Researcher: A lone proline sits among the alanines and valines of the helical site on our target, a DUF305 domain-containing protein from Methylobacterium.

The target is: MKSDAEDDASTREFKVADSAMMRDMDIPSTGDPEVDFHAHMIPHHNGAVAMAGVALKHAKDPATKAMAPKIVAAQATEISDMEAWLTRHGK

The starting minibinder is: MTQEEKRERLARLFNAEARATTREMVAYIRKVGRKQGMTQAQINRAVRLFKRAFAKANARYLAEMLRKLDEAA

Here is the predicted structure of the unmutated complex.
Amino acid sequence: MKSDAEDDASTREFKVADSAMMRDMDIPSTGDPEVDFHAHMIPHHNGAVAMAGVALKHAKDPATKAMAPKIVAAQATEISDMEAWLTRHGK
Amino acid sequence: MTQEEKRERLARLFNAEARATTREMVAYIRKVGRKQGMTQAQINRAVRLFKRAFAKANARYLAEMLRKLDEAA
Repeated sequence: MKSDAEDDASTREFKVADSAMMRDMDIPSTGDPEVDFHAHMIPHHNGAVAMAGVALKHAKDPATKAMAPKIVAAQATEISDMEAWLTRHGK
Repeated sequence: MTQEEKRERLARLFNAEARATTREMVAYIRKVGRKQGMTQAQINRAVRLFKRAFAKANARYLAEMLRKLDEAA
């Protein structure tokens, strides 16, 4: 197991993005599964979008660099839809 | 170099790199979105969402780097 002190910059950025996503997802459940799904999935997707940025910043592999913006485009549409659902339902 | 000067230099270099990455990602999002048949409005929203999410993550990462810098002092 690699310690934090030995981590490359990319590893540290991925770890911070992952930890931040988990904190943002730590939202009290309402008991309404539709609300809870949308409320938890939005921060999850924001984390994925941030990780795509980390990947583009550090990756050299062309396939990886091409995947990152595809993830952003798809996740942005899903975030938009989930935000709209919450707005329509007063949340 | 003082601790404050070290913090300022670290932030400046990190933020410059983040801005360059953002410009590159924005160009890619526009290219991918057009190929996938997204409207200009959908592309613009994807760009705004990326900028917001990446800036938030970068601010958190920079804060962690600065804390580690202070701990090493």

Modeller: Every structure and binding effect here is computed, with nothing measured. Each round is compared with the baseline, the best design so far.

Researcher: Binder Met25, in helix 1, nestles among target Ala52, Leu56, Ala68, Pro69 and Val72. Any binding benefit from M25L?

Modeller: None. It's a large predicted liability, leaving no reliable bound arrangement. Leucine is also hydrophobic, but shorter and branched, so this pocket probably needs methionine's reach and flexibility.

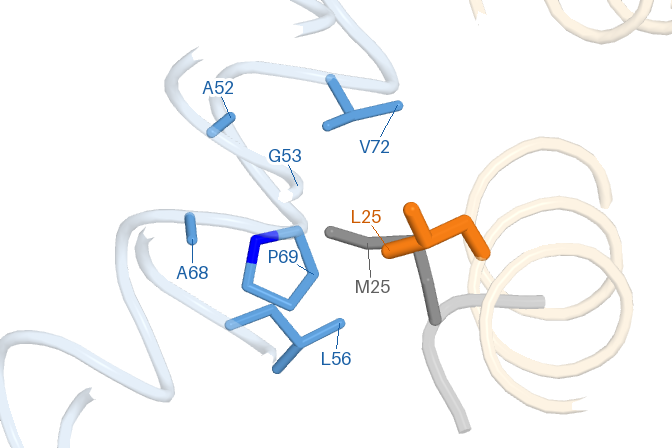
M25L near target Leu56, Pro69 and Val72, with the old side chain gray, the new one orange and target residues blue. The close-ups each come from a single predicted structure, whose polar contacts are dashed; a bond that most other predictions lack is treated as absent in the text.

Researcher: Binder Ala46, in helix 2, only grazes target Val72 and Ala76. Weaker or stronger with A46Q?

Modeller: Predicted weaker. Gln46 reaches target Ala73, but the binder shifts, and its Ile29 and Leu49 leave target Val72 and Ile79. There may be little room for a longer side chain.

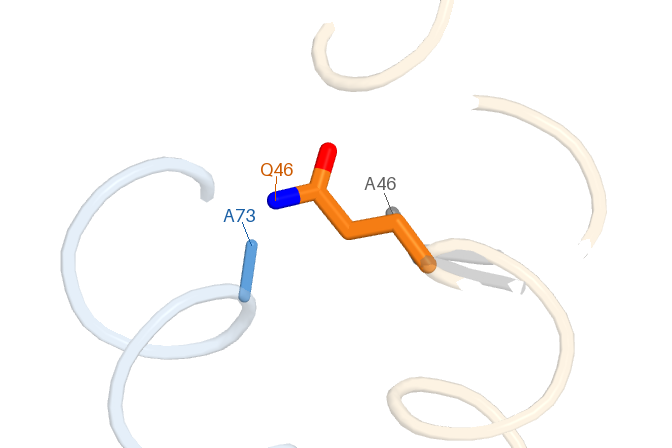
A46Q beside target Ala73, with the old binder laid onto the new pose.

Researcher: Binder Glu24 lies against target Leu56 and forms a salt bridge with Lys65, while binder Ile29 touches target Val72. Is E24S+I29M a gain-of-binding variant?

Modeller: No, it loses heavily in predicted binding. Met29 still meets Val72, but Ser24 hardly reaches Leu56 and the bridge is gone, as is binder Lys56's bridge to target Asp24. Lost charge pairing could explain it, though neither substitution is isolated.

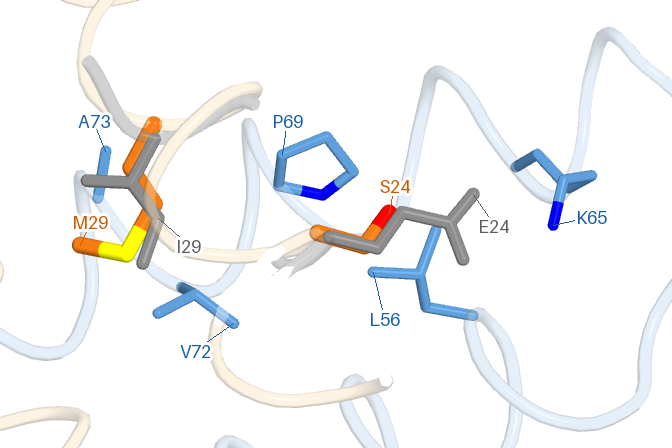
E24S+I29M near target Leu56, Lys65 and Val72.

Researcher: Binder Tyr28 rests on target Leu56 and Pro69. Binder Arg60 touches target Ala20 and pairs with Asp24, close to positive Arg23. Does Y28R+R60Q make a better or worse binder?

Modeller: A better one, as modelled, and it becomes the baseline. Arg28 keeps the Leu56 and Pro69 contacts, though it nears positive target Lys65. Gln60 only brushes the target. Relieving repulsion from Arg23 may outweigh the lost bridge, but either substitution could be responsible.

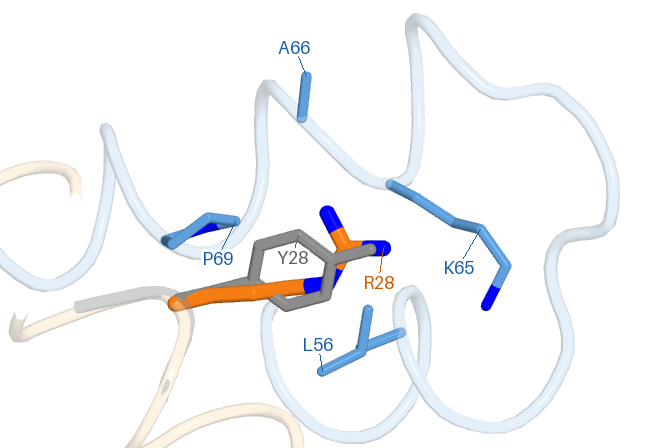
Y28R near target Leu56, Lys65 and Pro69.

Researcher: Back to binder Ala46, at the edge of target Val72 and Ala76. Does A46F bring any benefit?

Modeller: None. It's a severe predicted liability, with no convincing complex. As with glutamine, crowding seems likely, since a rigid ring could hold the helices apart.

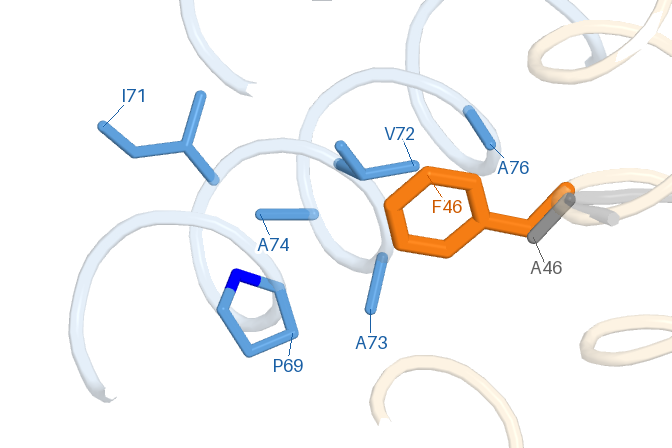
A46F laid onto the earlier pose, near target Val72, Ala73 and Ala76.

Researcher: Binder Thr21, in helix 1, leans on target Lys57, and binder Gln60 skims target Val16, Ala20 and Arg23. Weaker or stronger with T21S+Q60E?

Modeller: Much weaker, by prediction. Ser21 hydrogen-bonds to target Glu13 and Lys57, but the binder moves and its Glu24 loses target Leu56 and Lys65. Glu60 sits near target Asp24, so repulsion may contribute, as may losing threonine's methyl group.

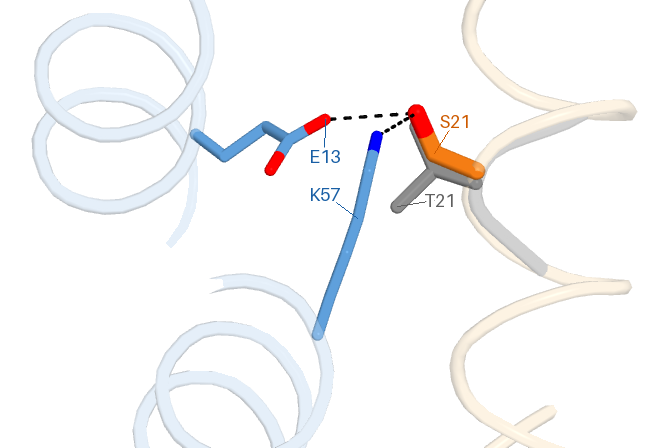
T21S near target Glu13 and Lys57, with the old binder laid onto the new pose.

Researcher: Binder Glu24 pairs with target Lys65, and binder Met25 fills the pocket by target Pro69. Should E24W+M25Y count as a gain of binding?

Modeller: No, the predicted loss is large, and no dependable pose emerges. Tryptophan cannot make the salt bridge and tyrosine may overfill the pocket, so either could be enough.

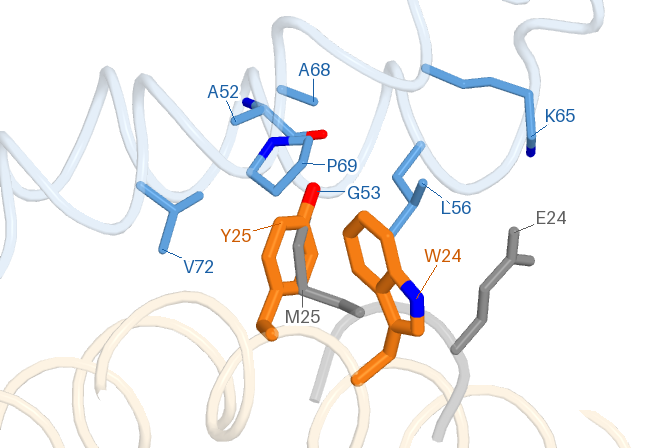
E24W+M25Y near target Leu56, Lys65, Pro69 and Val72.

Researcher: Binder Ala46 borders target Val72 and Ala76, and binder Lys56 bridges to target Asp24. Better or worse with A46F+K56R?

Modeller: Far worse in the prediction, again without a trustworthy pose. A46F did that alone, so we learn little about Arg56 beyond its not rescuing the design.

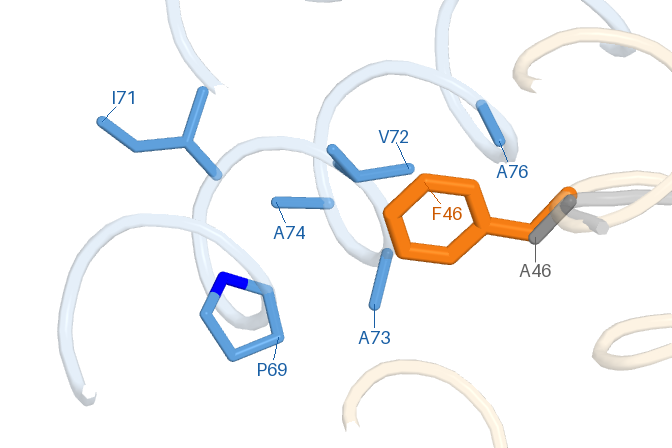
A46F laid onto the earlier pose, beside target Val72 and Ala76.

Researcher: Binder Leu49, in helix 2, contacts target Val49, Ala76 and Ile79. Is there any benefit from L49M?

Modeller: No predicted benefit, no harm, so the baseline stays. Met49 keeps Ala76 and Ile79 and trades Val49 for target Ser80. This patch apparently accepts either hydrophobic shape.

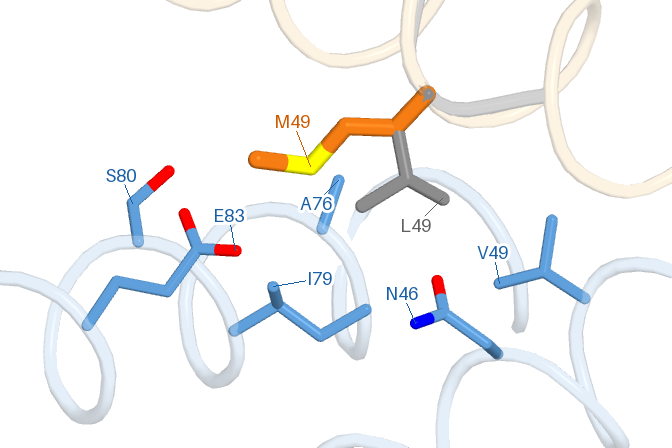
L49M near target Val49, Ala76, Ile79 and Ser80.

Researcher: Binder Thr21 meets target Lys57, and binder Ala46 lies just off target Val72 and Ala76. Is T21Y+A46I weaker or stronger?

Modeller: Predicted to be much weaker, with no credible docking. Both substitutions add bulk. That fits the suspected crowding at binder position 46, but Tyr21 may share the blame.

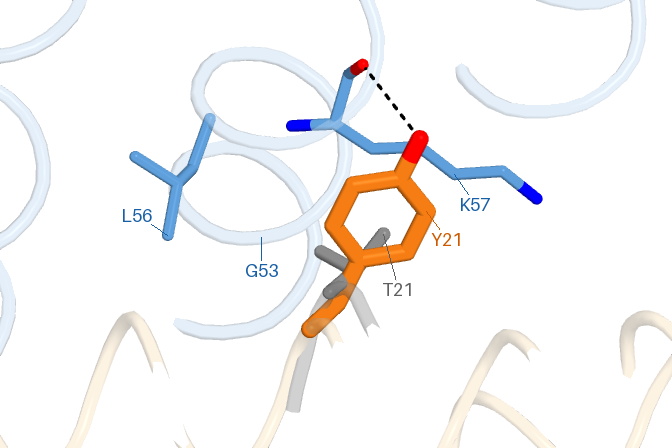
T21Y near target Gly53, Leu56 and Lys57.

Researcher: Binder Arg45, in helix 2, touches and hydrogen-bonds to target Ser80. Does R45V gain binding?

Modeller: No, predicted binding is about level, and it isn't kept. Val45 scarcely reaches target Ala76 and Ser80, while binder Arg52 picks up a salt bridge with target Glu83. The hydrogen bond may be worth little, or the new bridge may compensate.

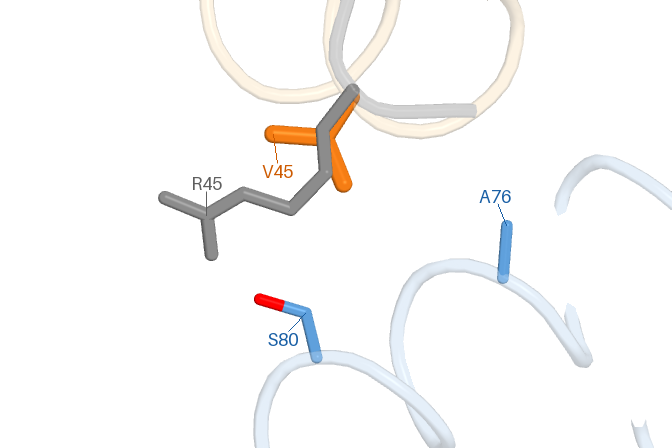
R45V near target Ala76 and Ser80.

Researcher: Binder Thr21 sits against target Lys57, and binder Glu24 against target Leu56 and Lys65. Does T21D+E24I give a better or worse binder?

Modeller: A far worse one, as computed, and its placement is uncertain. Aspartate might seem to suit Lys57, but isoleucine cannot pair with Lys65. Every replacement of Glu24 has fared badly, though always alongside another substitution.

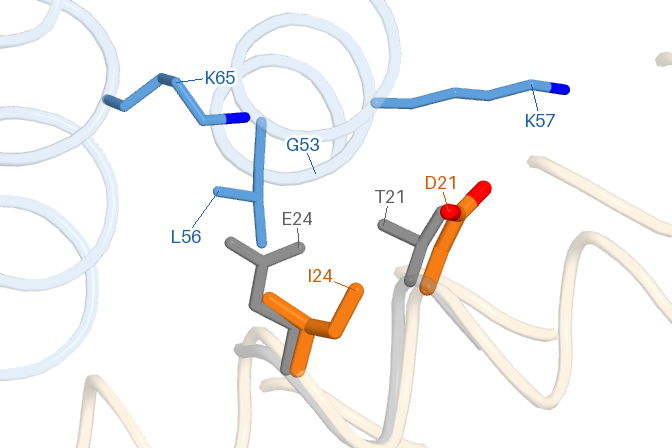
T21D+E24I near target Leu56, Lys57 and Lys65.

Researcher: In helix 2, binder Phe54 covers target Gly53 and Val54. Binder Tyr61 lies along target Arg12, Glu13 and Val16, hydrogen-bonding to Arg12. Any benefit from F54L+Y61E?

Modeller: None. It's a major predicted liability, yielding no well-defined complex. Glu61 would bring negative charge near Glu13, and leucine offers less surface than phenylalanine. Their effects can't be separated.

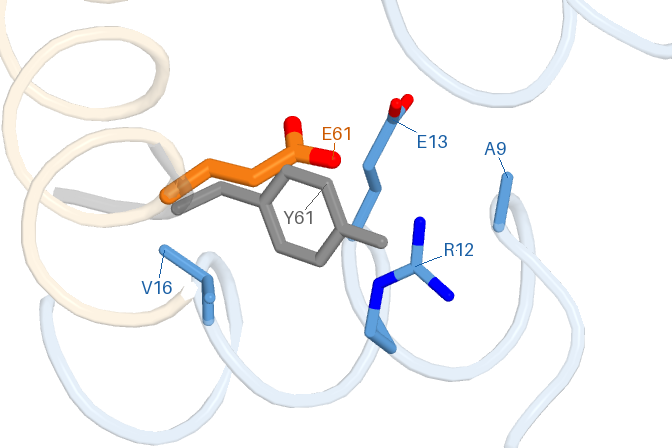
Y61E near target Arg12, Glu13 and Val16.

Researcher: With binder Ala46 skirting target Val72 and Ala76, and binder Phe54 over target Gly53 and Val54, is A46K+F54Y weaker or stronger?

Modeller: Far weaker, as modelled. Lys46 hydrogen-bonds to target Thr77, and Tyr54 contacts target Val49 and Gly53. But the binder is displaced, and its Val32 leaves target Pro69 and Lys70. Extra length at position 46 is again a suspect, although the tyrosine hydroxyl could matter too.

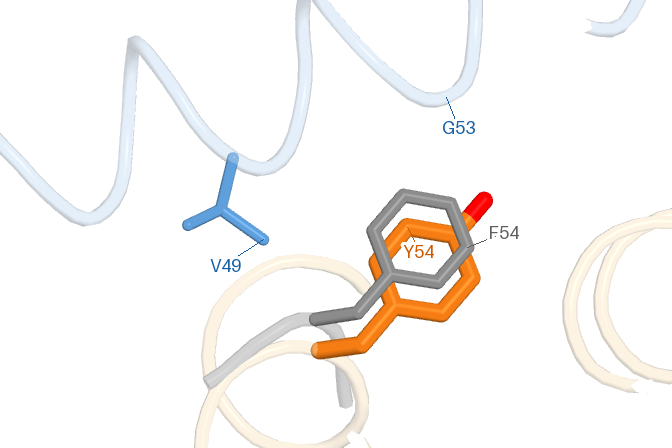
F54Y near target Val49 and Gly53, with the old binder laid onto the new pose.

Researcher: Binder Ile29, in helix 1, touches target Val72. Is I29F a gain-of-binding variant?

Modeller: No, predicted binding drops sharply. Phe29 extends to target Leu56 and Pro69 as well, but the pose changes. Binder Glu17 loses its bridge to target Lys57, and binder Glu24 leaves Leu56. The ring probably wins its contacts by pushing the helix out of place.

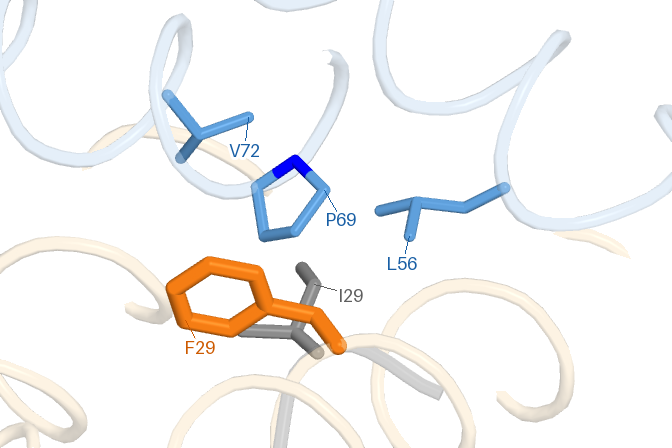
I29F near target Leu56, Pro69 and Val72, with the old binder laid onto the new pose.

Researcher: Binder Ala53 contacts target Val49, next to binder Phe54 on target Gly53 and Val54. Better or worse with A53V+F54M?

Modeller: Neither. It stays comparable in the prediction, and the baseline stands. Val53 adds target Asn46 and Ala50, while Met54 lies on Ala50 and Gly53. Meanwhile binder Met25 loses target Ala52, and binder Phe50 loses Val49. Gains and losses plausibly cancel.

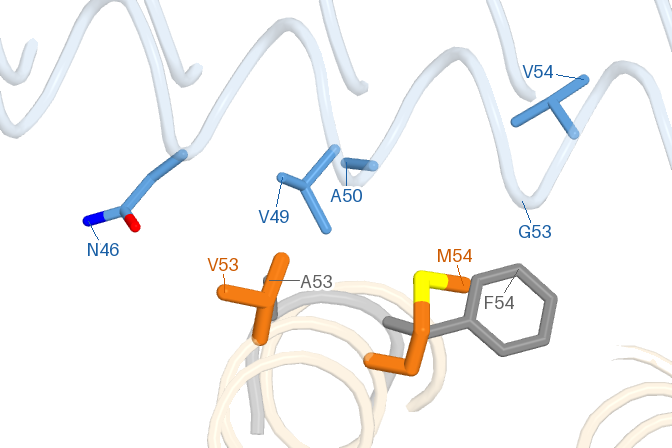
A53V+F54M near target Asn46, Val49, Ala50 and Gly53.

Researcher: Binder Tyr61 hydrogen-bonds to target Arg12 and rests against it, Glu13 and Val16. Any binding benefit from Y61M?

Modeller: Yes, a predicted benefit, and it's carried forward. Met61 gives up Arg12, keeps Glu13 and Val16, and reaches target Val54. Binder Glu64 also settles against Val16. A flexible, uncharged chain probably fits between these valines better than the ring, which is consistent with the poor showing of the variant containing Glu61.

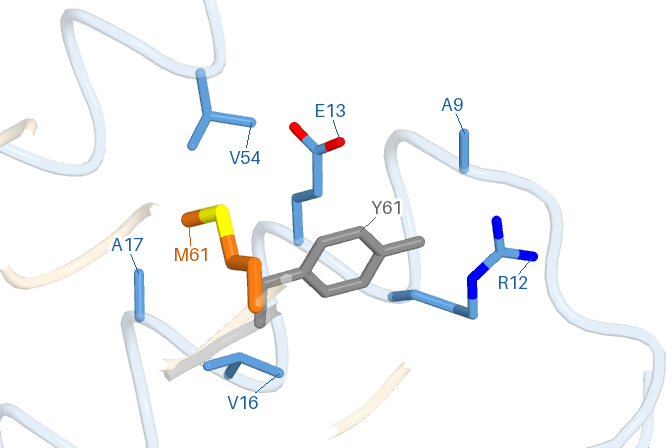
Y61M near target Arg12, Glu13, Val16 and Val54.

Researcher: Which design is best overall?

Modeller: The one with Y28R+R60Q+Y61M. It is predicted to bind far better than the start, with a confidently modelled interface.

Its sequence is: MTQEEKRERLARLFNAEARATTREMVARIRKVGRKQGMTQAQINRAVRLFKRAFAKANAQMLAEMLRKLDEAA

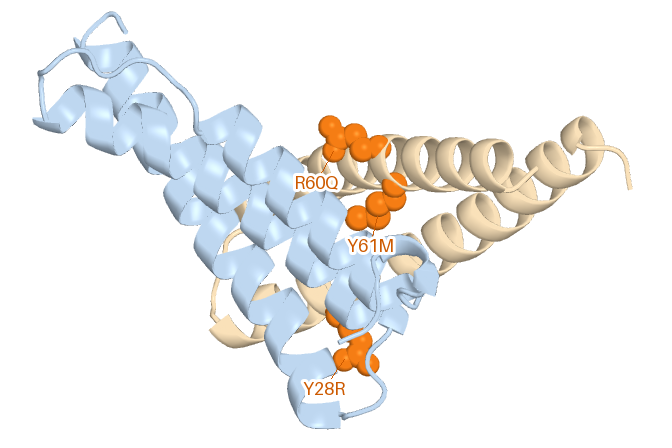
The final complex, with the target pale blue, the binder pale orange and the changed side chains as orange spheres.

Researcher: What does this target want from a binder?

Modeller: The predictions favor closely fitted hydrophobic side chains. On the binder, that means Met25 in the pocket by target Pro69, Ile29 against target Val72, and Met61 by target Val16 and Val54. Binder Phe50 and Phe54 cover target Gly53, though Phe50 was never varied. Binder position 49 takes leucine or methionine, and Val53 with Met54 is tolerated.

Around that core, they favor keeping binder Thr21 by target Lys57 and binder Glu24 paired with target Lys65, and adopting Arg28 with neutral Gln60, all on evidence from combined substitutions. Binder Lys56 keeps its bridge to target Asp24. Avoid enlarging binder Ala46, putting leucine at 25 or phenylalanine at 29, and probably placing acids at 60 or 61. New contacts that displace the binder are predicted to cost more than they return.